Interviewer: The target is a family 8 glycosyl hydrolase from an unclassified Paenibacillus.

Target sequence: MINSIYNNYSSSTGLLPDFVVLSGGAYKPAPADFLEGANDGNYEYNSCRTPWRITTDYLISGDNRALNQLNQMNAWIKSKVNGNPGSIKDGYKLSGSVVGSYNSGAFYAPFGVSAMTSSANQSWLNSIWSKTAGSSNEGYYEDSIKLFSMIVMSGNWWTY

Starting minibinder: MRRLIRRPPFAAYGYPELREFAIRFLAEAKREYPDSEVRAFARDIANLLFENDEDAEAFLALL

This is the structural model for those sequences.
């Protein structure tokens, strides 16, 4: 599912959509107004944790396809915002076009986790860490995502 | 138990800032949720943040 979405819809960004449908035997981004609203096929509040999720899964599995997707994602977001995490928005089409207007930690903090895949991202990771750690309260959902992103970025993520 | 992720190069930056963020987050949660639920969640967070019980209890005492 994830590799199909990446290969067919988001190869330039590495992004995943809020919802996926199975149609005609193929996985596709959900159409607008499928379940929640106009952004159901876009990268938004249901999928903003996927940089965190893909990275943590990669660290367990060692799957090079996940690493390739994360490298593309990191390259895309760094370029999109000219290295400034303050310009990360709270919604994108899978093509990379902006659909959100707000700089939420629910979006910028998980990109700090995906930055952990390469030492080449160290300054980018540092900038996201500093922004996240110093950020003002947004709400329980957003601040939870920030907290768990910081736990991973500091190396305090455990397995049983 | 095994640490999943190699420590990033800025580990010395992480612990004080992470602790301070977690304290602020939990203080805000206490305004919205019952104290018993917040304290249970705070214990789970402390167990993720600290390797020993003494440090975890010191953190929880700040709440």
């Amino acid at each position: 599912m994830i590799n199909s979405i990446y290969n067919n819809y988001s190869s330039s960004t590495g992004l995943l959509p809020d919802f996926v449908v199975l149609s005609g035997g193929a996985y596709k981004p959900a159409p607008a107004d499928f379940l929640e609203g106009a952004n159901d096929g876009n990268y938004e509040y249901n999928s903003c944790r996927t940089p965190w999720r893909i990275t943590t899964d990669y660290l367990i599995s060692g799957d090079n396809r996940a690493l390739n997707q994360l490298n593309q994602m990191n390259a895309w977001i760094k370029s999109k915002v000219n290295g400034n995490p303050g310009s990360i928005k709270d919604g994108y089409k899978l093509s990379g076009s902006v659909v959100g207007s707000y700089n939420s930690g629910a979006f910028y903090a998980p990109f700090g986790v995906s930055a952990m895949t390469s030492s080449a991202n160290q300054s980018w990771l540092n900038s996201i860490w500093s922004k996240t750690a110093g950020s003002s309260n947004e709400g329980y959902y957003e601040d939870s995502i920030k907290l768990f992103s910081m736990i991973v970025m500091s190396g305090n993520w455990w397995t049983y | 138990m095994r640490r999943l992720i190699r420590r990033p190069p800025f580990a010395a930056y992480g612990y004080p800032e992470l602790r301070e963020f977690a304290i602020r987050f939990l203080a805000e949660a206490k305004r919205e949720y019952p104290d018993s639920e917040v304290r249970a969640f705070a214990r789970d967070i402390a167990n993720l943040l600290f390797e020993n019980d003494e440090d975890a209890e010191a953190f929880l005492a700040l709440l």

Designer: All structures and binding outcomes here come from calculation, not measurement.

Interviewer: What does p.Ala22Gln + p.Phe25Leu do to the binder?

Designer: Predicted binding is reduced, and no reliable pose emerges. In helix 1, Ala22 grazes target Leu147, while Phe25 lies against target Tyr140, Asp143, Ser144 and Leu147. Leucine may cover that patch poorly, or glutamine may crowd it.

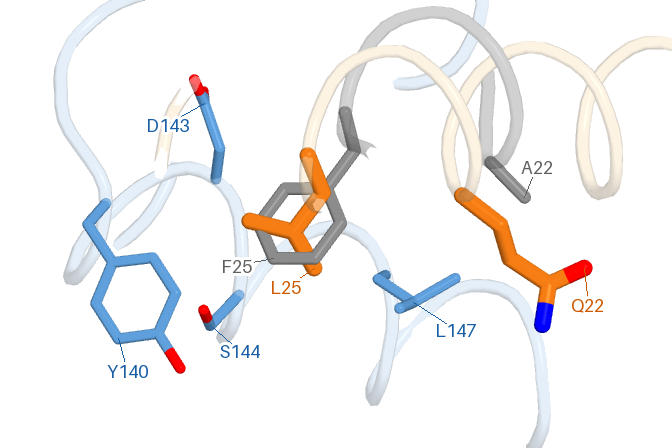
The p.Phe25Leu + p.Ala22Gln sites near target Tyr140 and Leu147, with old side chains gray, new ones orange and target residues blue. Only one of the repeated predictions is pictured each time, with dashes for its possible hydrogen bonds; the text follows the consensus of the predictions, so the two can differ.

Interviewer: And p.Met1Gln + p.Ile5Val + p.Pro8Asn + p.Phe25Tyr?

Designer: Predicted binding is essentially unchanged, so the baseline stays. Tyr25 keeps the ring's packing and adds hydrogen bonds to target Tyr140 and Ser144. The opening loop, however, gives up hydrophobic contacts, including target Trp158, Met116 and Met153. The effects may cancel.

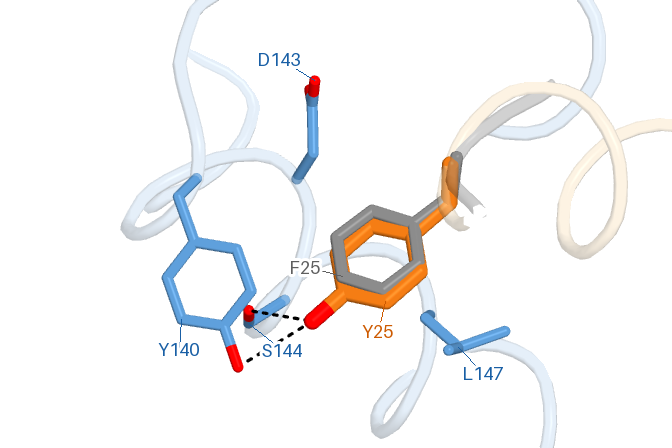
Mutation p.Phe25Tyr beside target Tyr140, Asp143, Ser144 and Leu147.

Interviewer: What about p.Arg3Tyr + p.Phe10Asn?

Designer: Computed binding goes up, making this the baseline. Neither old loop residue has a stable contact, nor does Asn10, but Tyr3 meets target Leu59, a plausible hydrophobic partner. The pose shifts, and binder residues 6 and 7 gain backbone hydrogen bonds to target Met116 and Gln122, respectively.

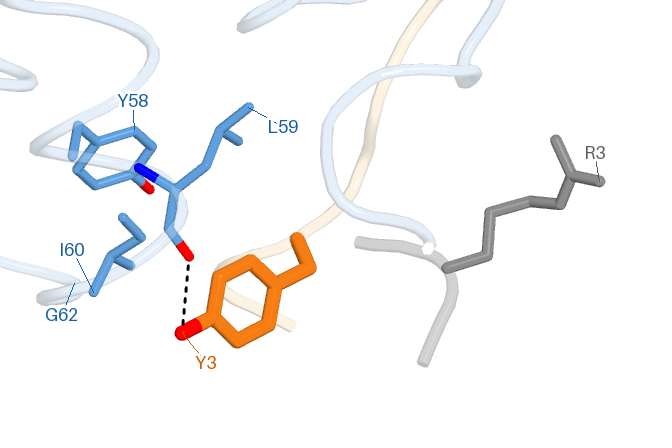
Mutation p.Arg3Tyr near target Tyr58 and Leu59, with the old binder superimposed.

Interviewer: How does p.Tyr15Phe + p.Ala22Gly fare?

Designer: The calculation disfavors it and finds no dependable pose. Loop residue Tyr15, which rests on target Trp129 and Ser154, loses its hydroxyl, while glycine could loosen helix 1. Either might be responsible.

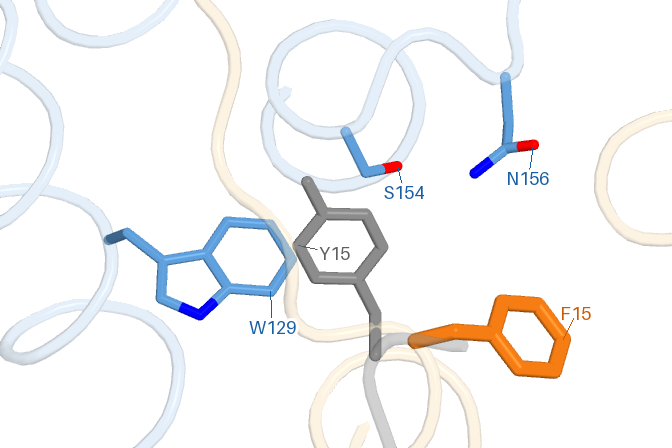
The p.Tyr15Phe site near target Trp129 and Ser154.

Interviewer: Take p.Tyr3Thr + p.Arg24Leu + p.Asn47Ser + p.Leu49Ala.

Designer: It is predicted to bind far worse, with an uncertain pose. In the baseline, Tyr3 and Leu49 touch target Leu59 and Asn156, while Arg24 and Asn47 hydrogen-bond to target Ser135 and Tyr160. All those interactions are put at risk together.

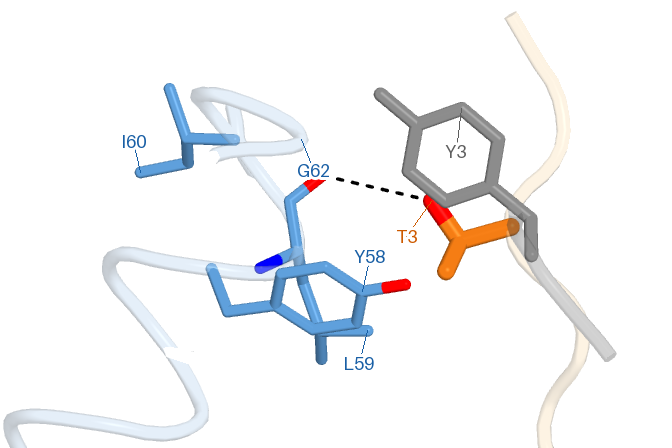
The p.Tyr3Thr site near target Tyr58 and Leu59.

Interviewer: What happens with p.Arg2Lys + p.Glu28Met?

Designer: Computed binding goes down. Position 2 has no lasting contact either way. In helix 1, Glu28 only brushes target Asn137, whereas methionine packs against Asn137 and Gly139. The contacts don't explain the decline.

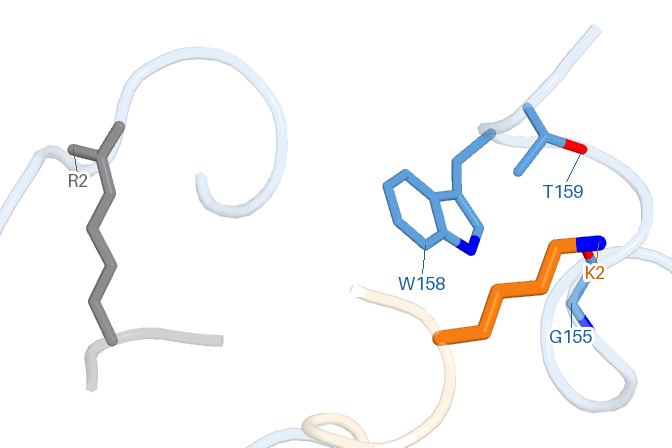
Mutation p.Arg2Lys near target Gly155 and Trp158, with the old binder superimposed.

Interviewer: And p.Arg7Leu + p.Leu49Tyr?

Designer: This variant is disfavored by the calculation. Leu7 trades a backbone hydrogen bond to target Gln122 for one to Met153 and packs on Leu125, Asn126 and Trp129. Tyr49, in helix 2, reaches target Phe148, Ile151 and Trp157. But the pose moves and binder Arg6 loses target Met116, which may outweigh those gains.

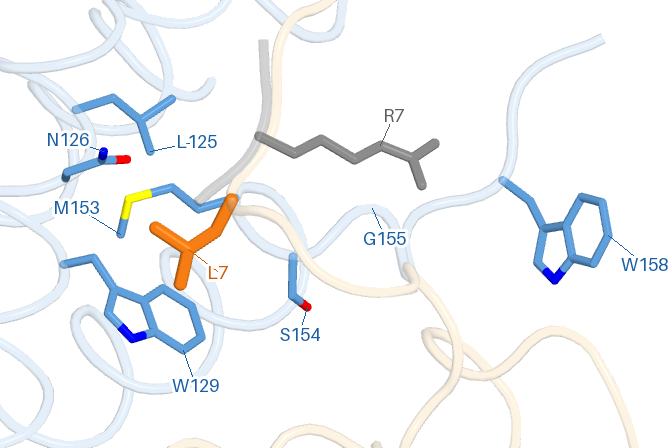
Mutation p.Arg7Leu near target Leu125, Asn126, Trp129 and Met153.

Interviewer: What comes of p.Met1Gln + p.Arg2His + p.Arg6Pro + p.Leu48Ile?

Designer: Predicted binding is improved, and all four carry forward. Pro6 cannot donate a backbone hydrogen bond, and the one to target Met116 disappears, but its packing extends to Ser118, Gln122 and Leu125. Its ring may also steady the loop. Ile48 keeps target Ile151 and exchanges Tyr160 for Asn156. Binder positions 1 and 2 remain unengaged.

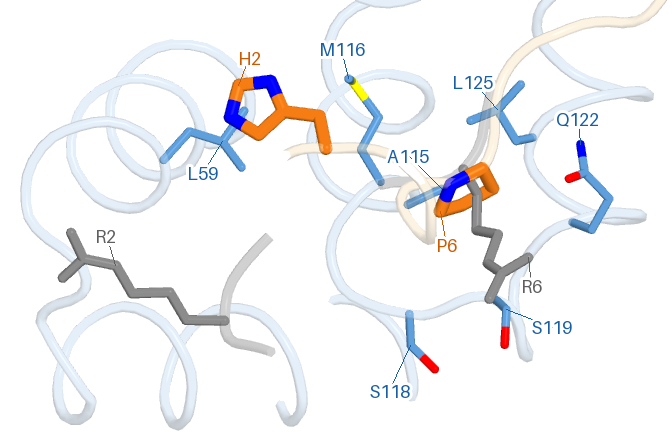
Mutations p.Arg6Pro + p.Arg2His near target Leu59, Met116, Gln122 and Leu125.

Interviewer: How about p.Tyr33Leu + p.Asn47Arg?

Designer: The pair is predicted to bind worse. Leu33 still touches target Tyr140, and Arg47 newly reaches target Trp158 from helix 2. Losing an aromatic partner for Tyr140 is one possible cost.

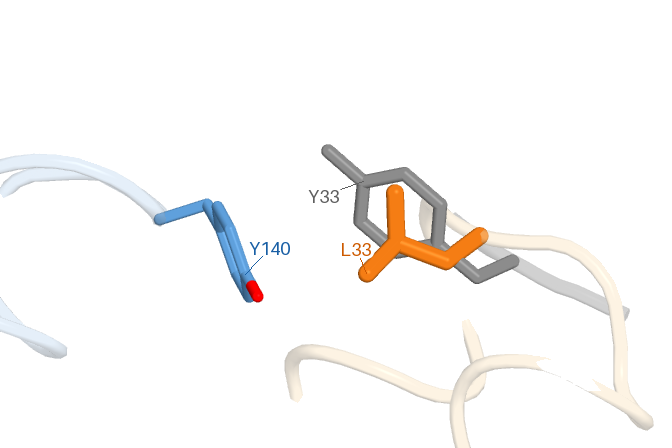
Mutation p.Tyr33Leu beside target Tyr140.

Interviewer: And p.Ile5Leu + p.Arg7Glu?

Designer: The calculation favors it, so it becomes the baseline. Position 5 leaves target Leu59 and Met116 for Ser154 and takes over the backbone hydrogen bond to Gln122. Glu7 packs on target Gln122 and bonds through backbone to Asn126. Binder Pro6 leaves target Met116, while binder Gln1 gains target Tyr58, Leu59 and Gly62. The loop seems to slide into a better fit.

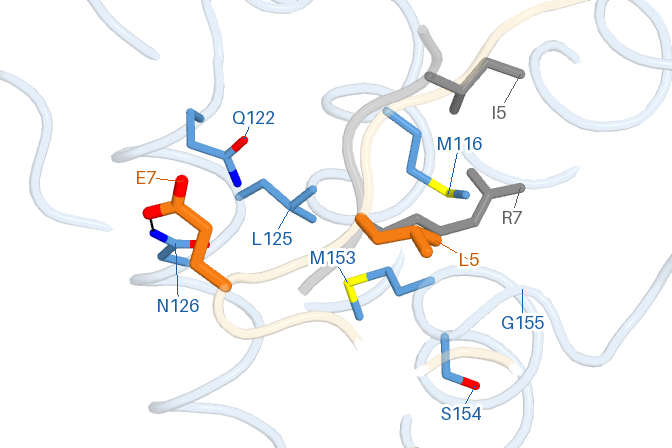
Mutations p.Ile5Leu + p.Arg7Glu near target Gln122, Asn126 and Ser154, with the old binder superimposed.

Interviewer: What does p.Tyr15Lys + p.Glu28Met give?

Designer: Lower computed binding. Lys15 abandons the ring's contacts with target Trp129 and Ser154. Met28 packs more widely but cannot keep the hydrogen bond Glu28 now makes to target Asn137. Either loss could matter.

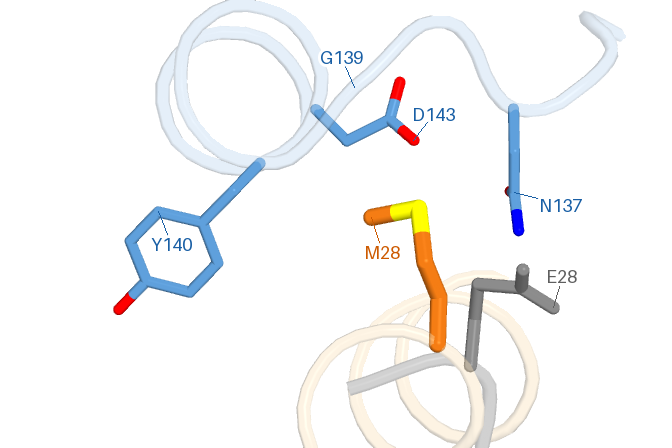
Mutation p.Glu28Met near target Asn137, Gly139, Tyr140 and Asp143.

Interviewer: Consider p.Glu7Leu + p.Tyr33Glu.

Designer: Predicted binding is reduced. Leu7 swaps target Gln122 and Asn126 for Ser154, and binder Gln1 loses target Tyr58 and Gly62, suggesting a less settled loop. Glu33 still touches target Tyr140, but offers it no ring.

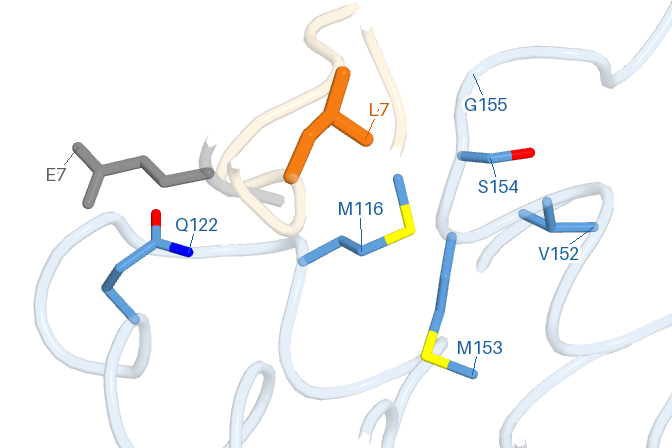
Mutation p.Glu7Leu near target Gln122 and Ser154, with the old binder superimposed.

Interviewer: And p.Pro6Arg + p.Ala22His?

Designer: Computed binding falls sharply. Pro6 now nestles against target Leu125, Trp129 and Met153, a hydrophobic patch that arginine fails to hold. His22 packs on target Leu147, but the pose shifts and binder Gln1 loses its contacts. Either mutation could drive the movement.

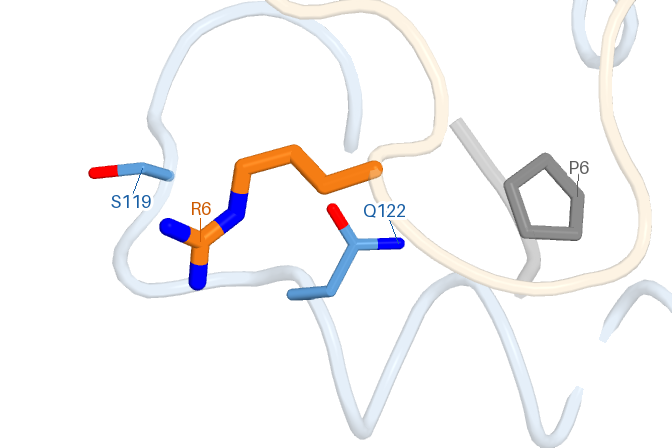
Mutation p.Pro6Arg near target Ser119 and Gln122, with the old binder superimposed.

Interviewer: What about p.Pro8Thr + p.Tyr13Glu + p.Tyr33Phe?

Designer: It is predicted to bind better and replaces the baseline. Phe33 keeps a ring against target Tyr140, Thr8 just grazes target Trp129, and position 13 stays uninvolved. Binder Leu4 gains target Ser118. These small changes reveal no clear cause.

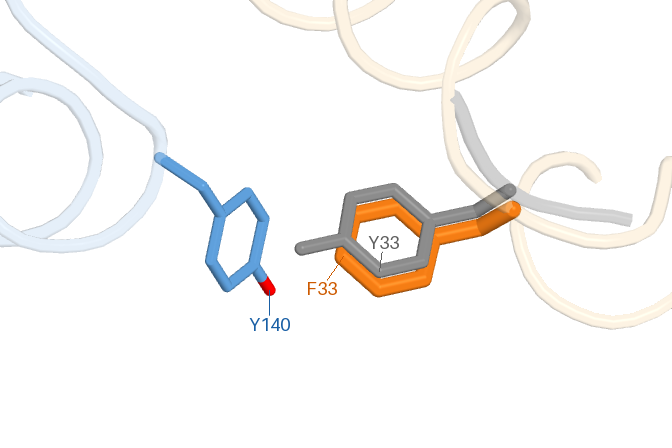
Mutation p.Tyr33Phe beside target Tyr140.

Interviewer: How does p.Glu7Asn + p.Glu17His do?

Designer: The calculation strongly disfavors it. Asn7 retains glutamate's contacts and adds a hydrogen bond to target Asn126. In helix 1, His17 keeps target Ala133 but loses both packing and a hydrogen bond with Trp129. That looks the likelier cost, since a carboxylate suits an indole NH, though both mutations remove negative charge.

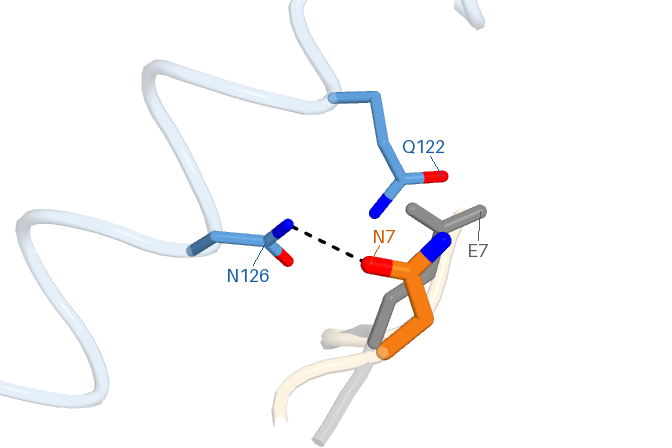
Mutation p.Glu7Asn beside target Gln122 and Asn126.

Interviewer: And p.Gln1His + p.Tyr15Ser + p.Ala22Leu?

Designer: Computed binding goes down. His1 loses target Tyr58 but bonds to the Gly62 backbone, and Leu22 packs on target Leu147. Little Ser15 scarcely reaches target Trp129, so lost aromatic coverage may outweigh the additions.

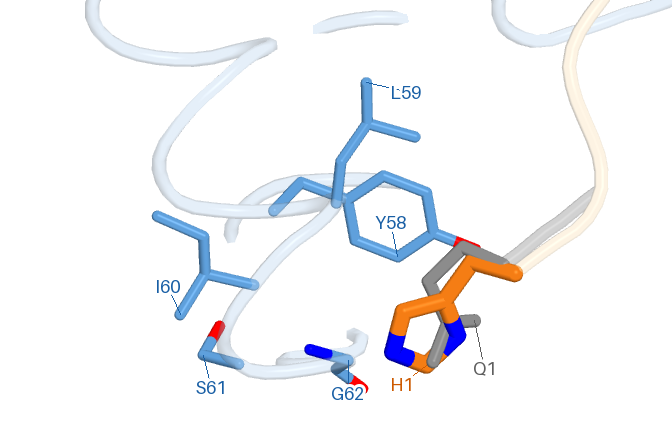
Mutation p.Gln1His near target Tyr58, Leu59 and Gly62.

Interviewer: What happens with p.Tyr3Met + p.Leu18Phe + p.Glu28Tyr?

Designer: Predicted binding is greatly reduced. Met3 adds target Thr117 and Trp158, and Phe18, in helix 1, adds target Leu147 to leucine's Trp129, Met150 and Ile151. Tyr28 trades the hydrogen bond with target Asn137 for packing on Tyr140. That lost bond, or crowding by Phe18, may be the trouble.

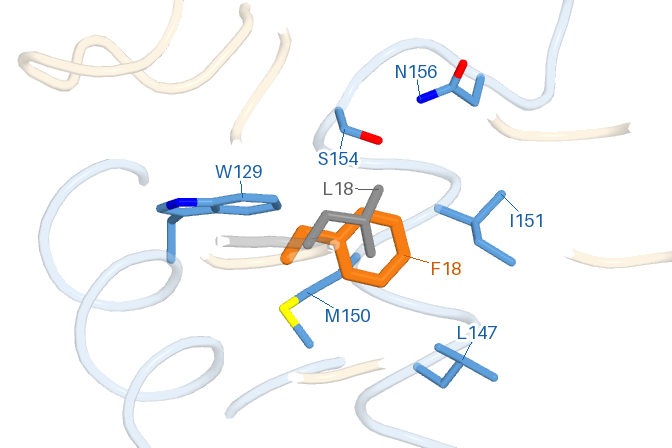
Mutation p.Leu18Phe near target Trp129, Leu147, Met150 and Ile151.

Interviewer: And p.Tyr3His + p.Leu26Phe + p.Leu49Ile?

Designer: Predicted binding is about the same, so the baseline stands. His3 preserves tyrosine's packing on target Leu59 and Met116, suggesting another ring can serve. Position 26 stays off the interface, and position 49 remains marginal.

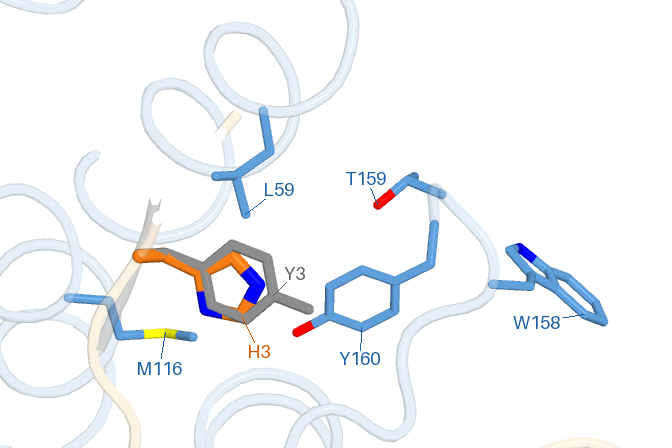
Mutation p.Tyr3His near target Leu59 and Met116.

Interviewer: Which design is best overall?

Designer: The baseline reached with p.Pro8Thr + p.Tyr13Glu + p.Tyr33Phe. It has a confident modelled interface and is predicted to bind far better than the start.

Final sequence: QHYLLPETPNAAEGYPELREFAIRFLAEAKREFPDSEVRAFARDIANILFENDEDAEAFLALL

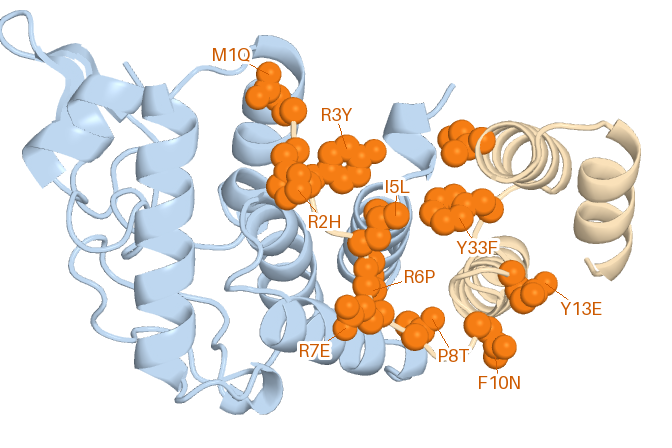
The final complex, with the target pale blue, the binder pale orange and side chains that differ from the start as orange spheres.

Interviewer: What does this target want from a binder?

Designer: Mutations always came in groups, so single-position preferences are inferences. In the opening loop, the predictions favor a ring at 3 against target Leu59 and Met116, Leu4 beside target Met116, and Pro6 against target Leu125 and Trp129. Leu5 and Glu7 supply backbone hydrogen bonds to target Gln122 and Asn126.

They also favor binder Tyr15, Glu17 and Leu18 around target Trp129, Phe21 against target Leu147 and Met150, aromatics at 25 and 33 beside target Tyr140, and Glu28 bonding to target Asn137. Helix 2 contributes Phe41 against target Phe148.

The predictions argue against replacing binder Tyr15 or Ala22, putting leucine at 7, and trading the hydrogen bonds of Glu17 or Glu28 for bulk. Extra packing alone often accompanies worse computed binding.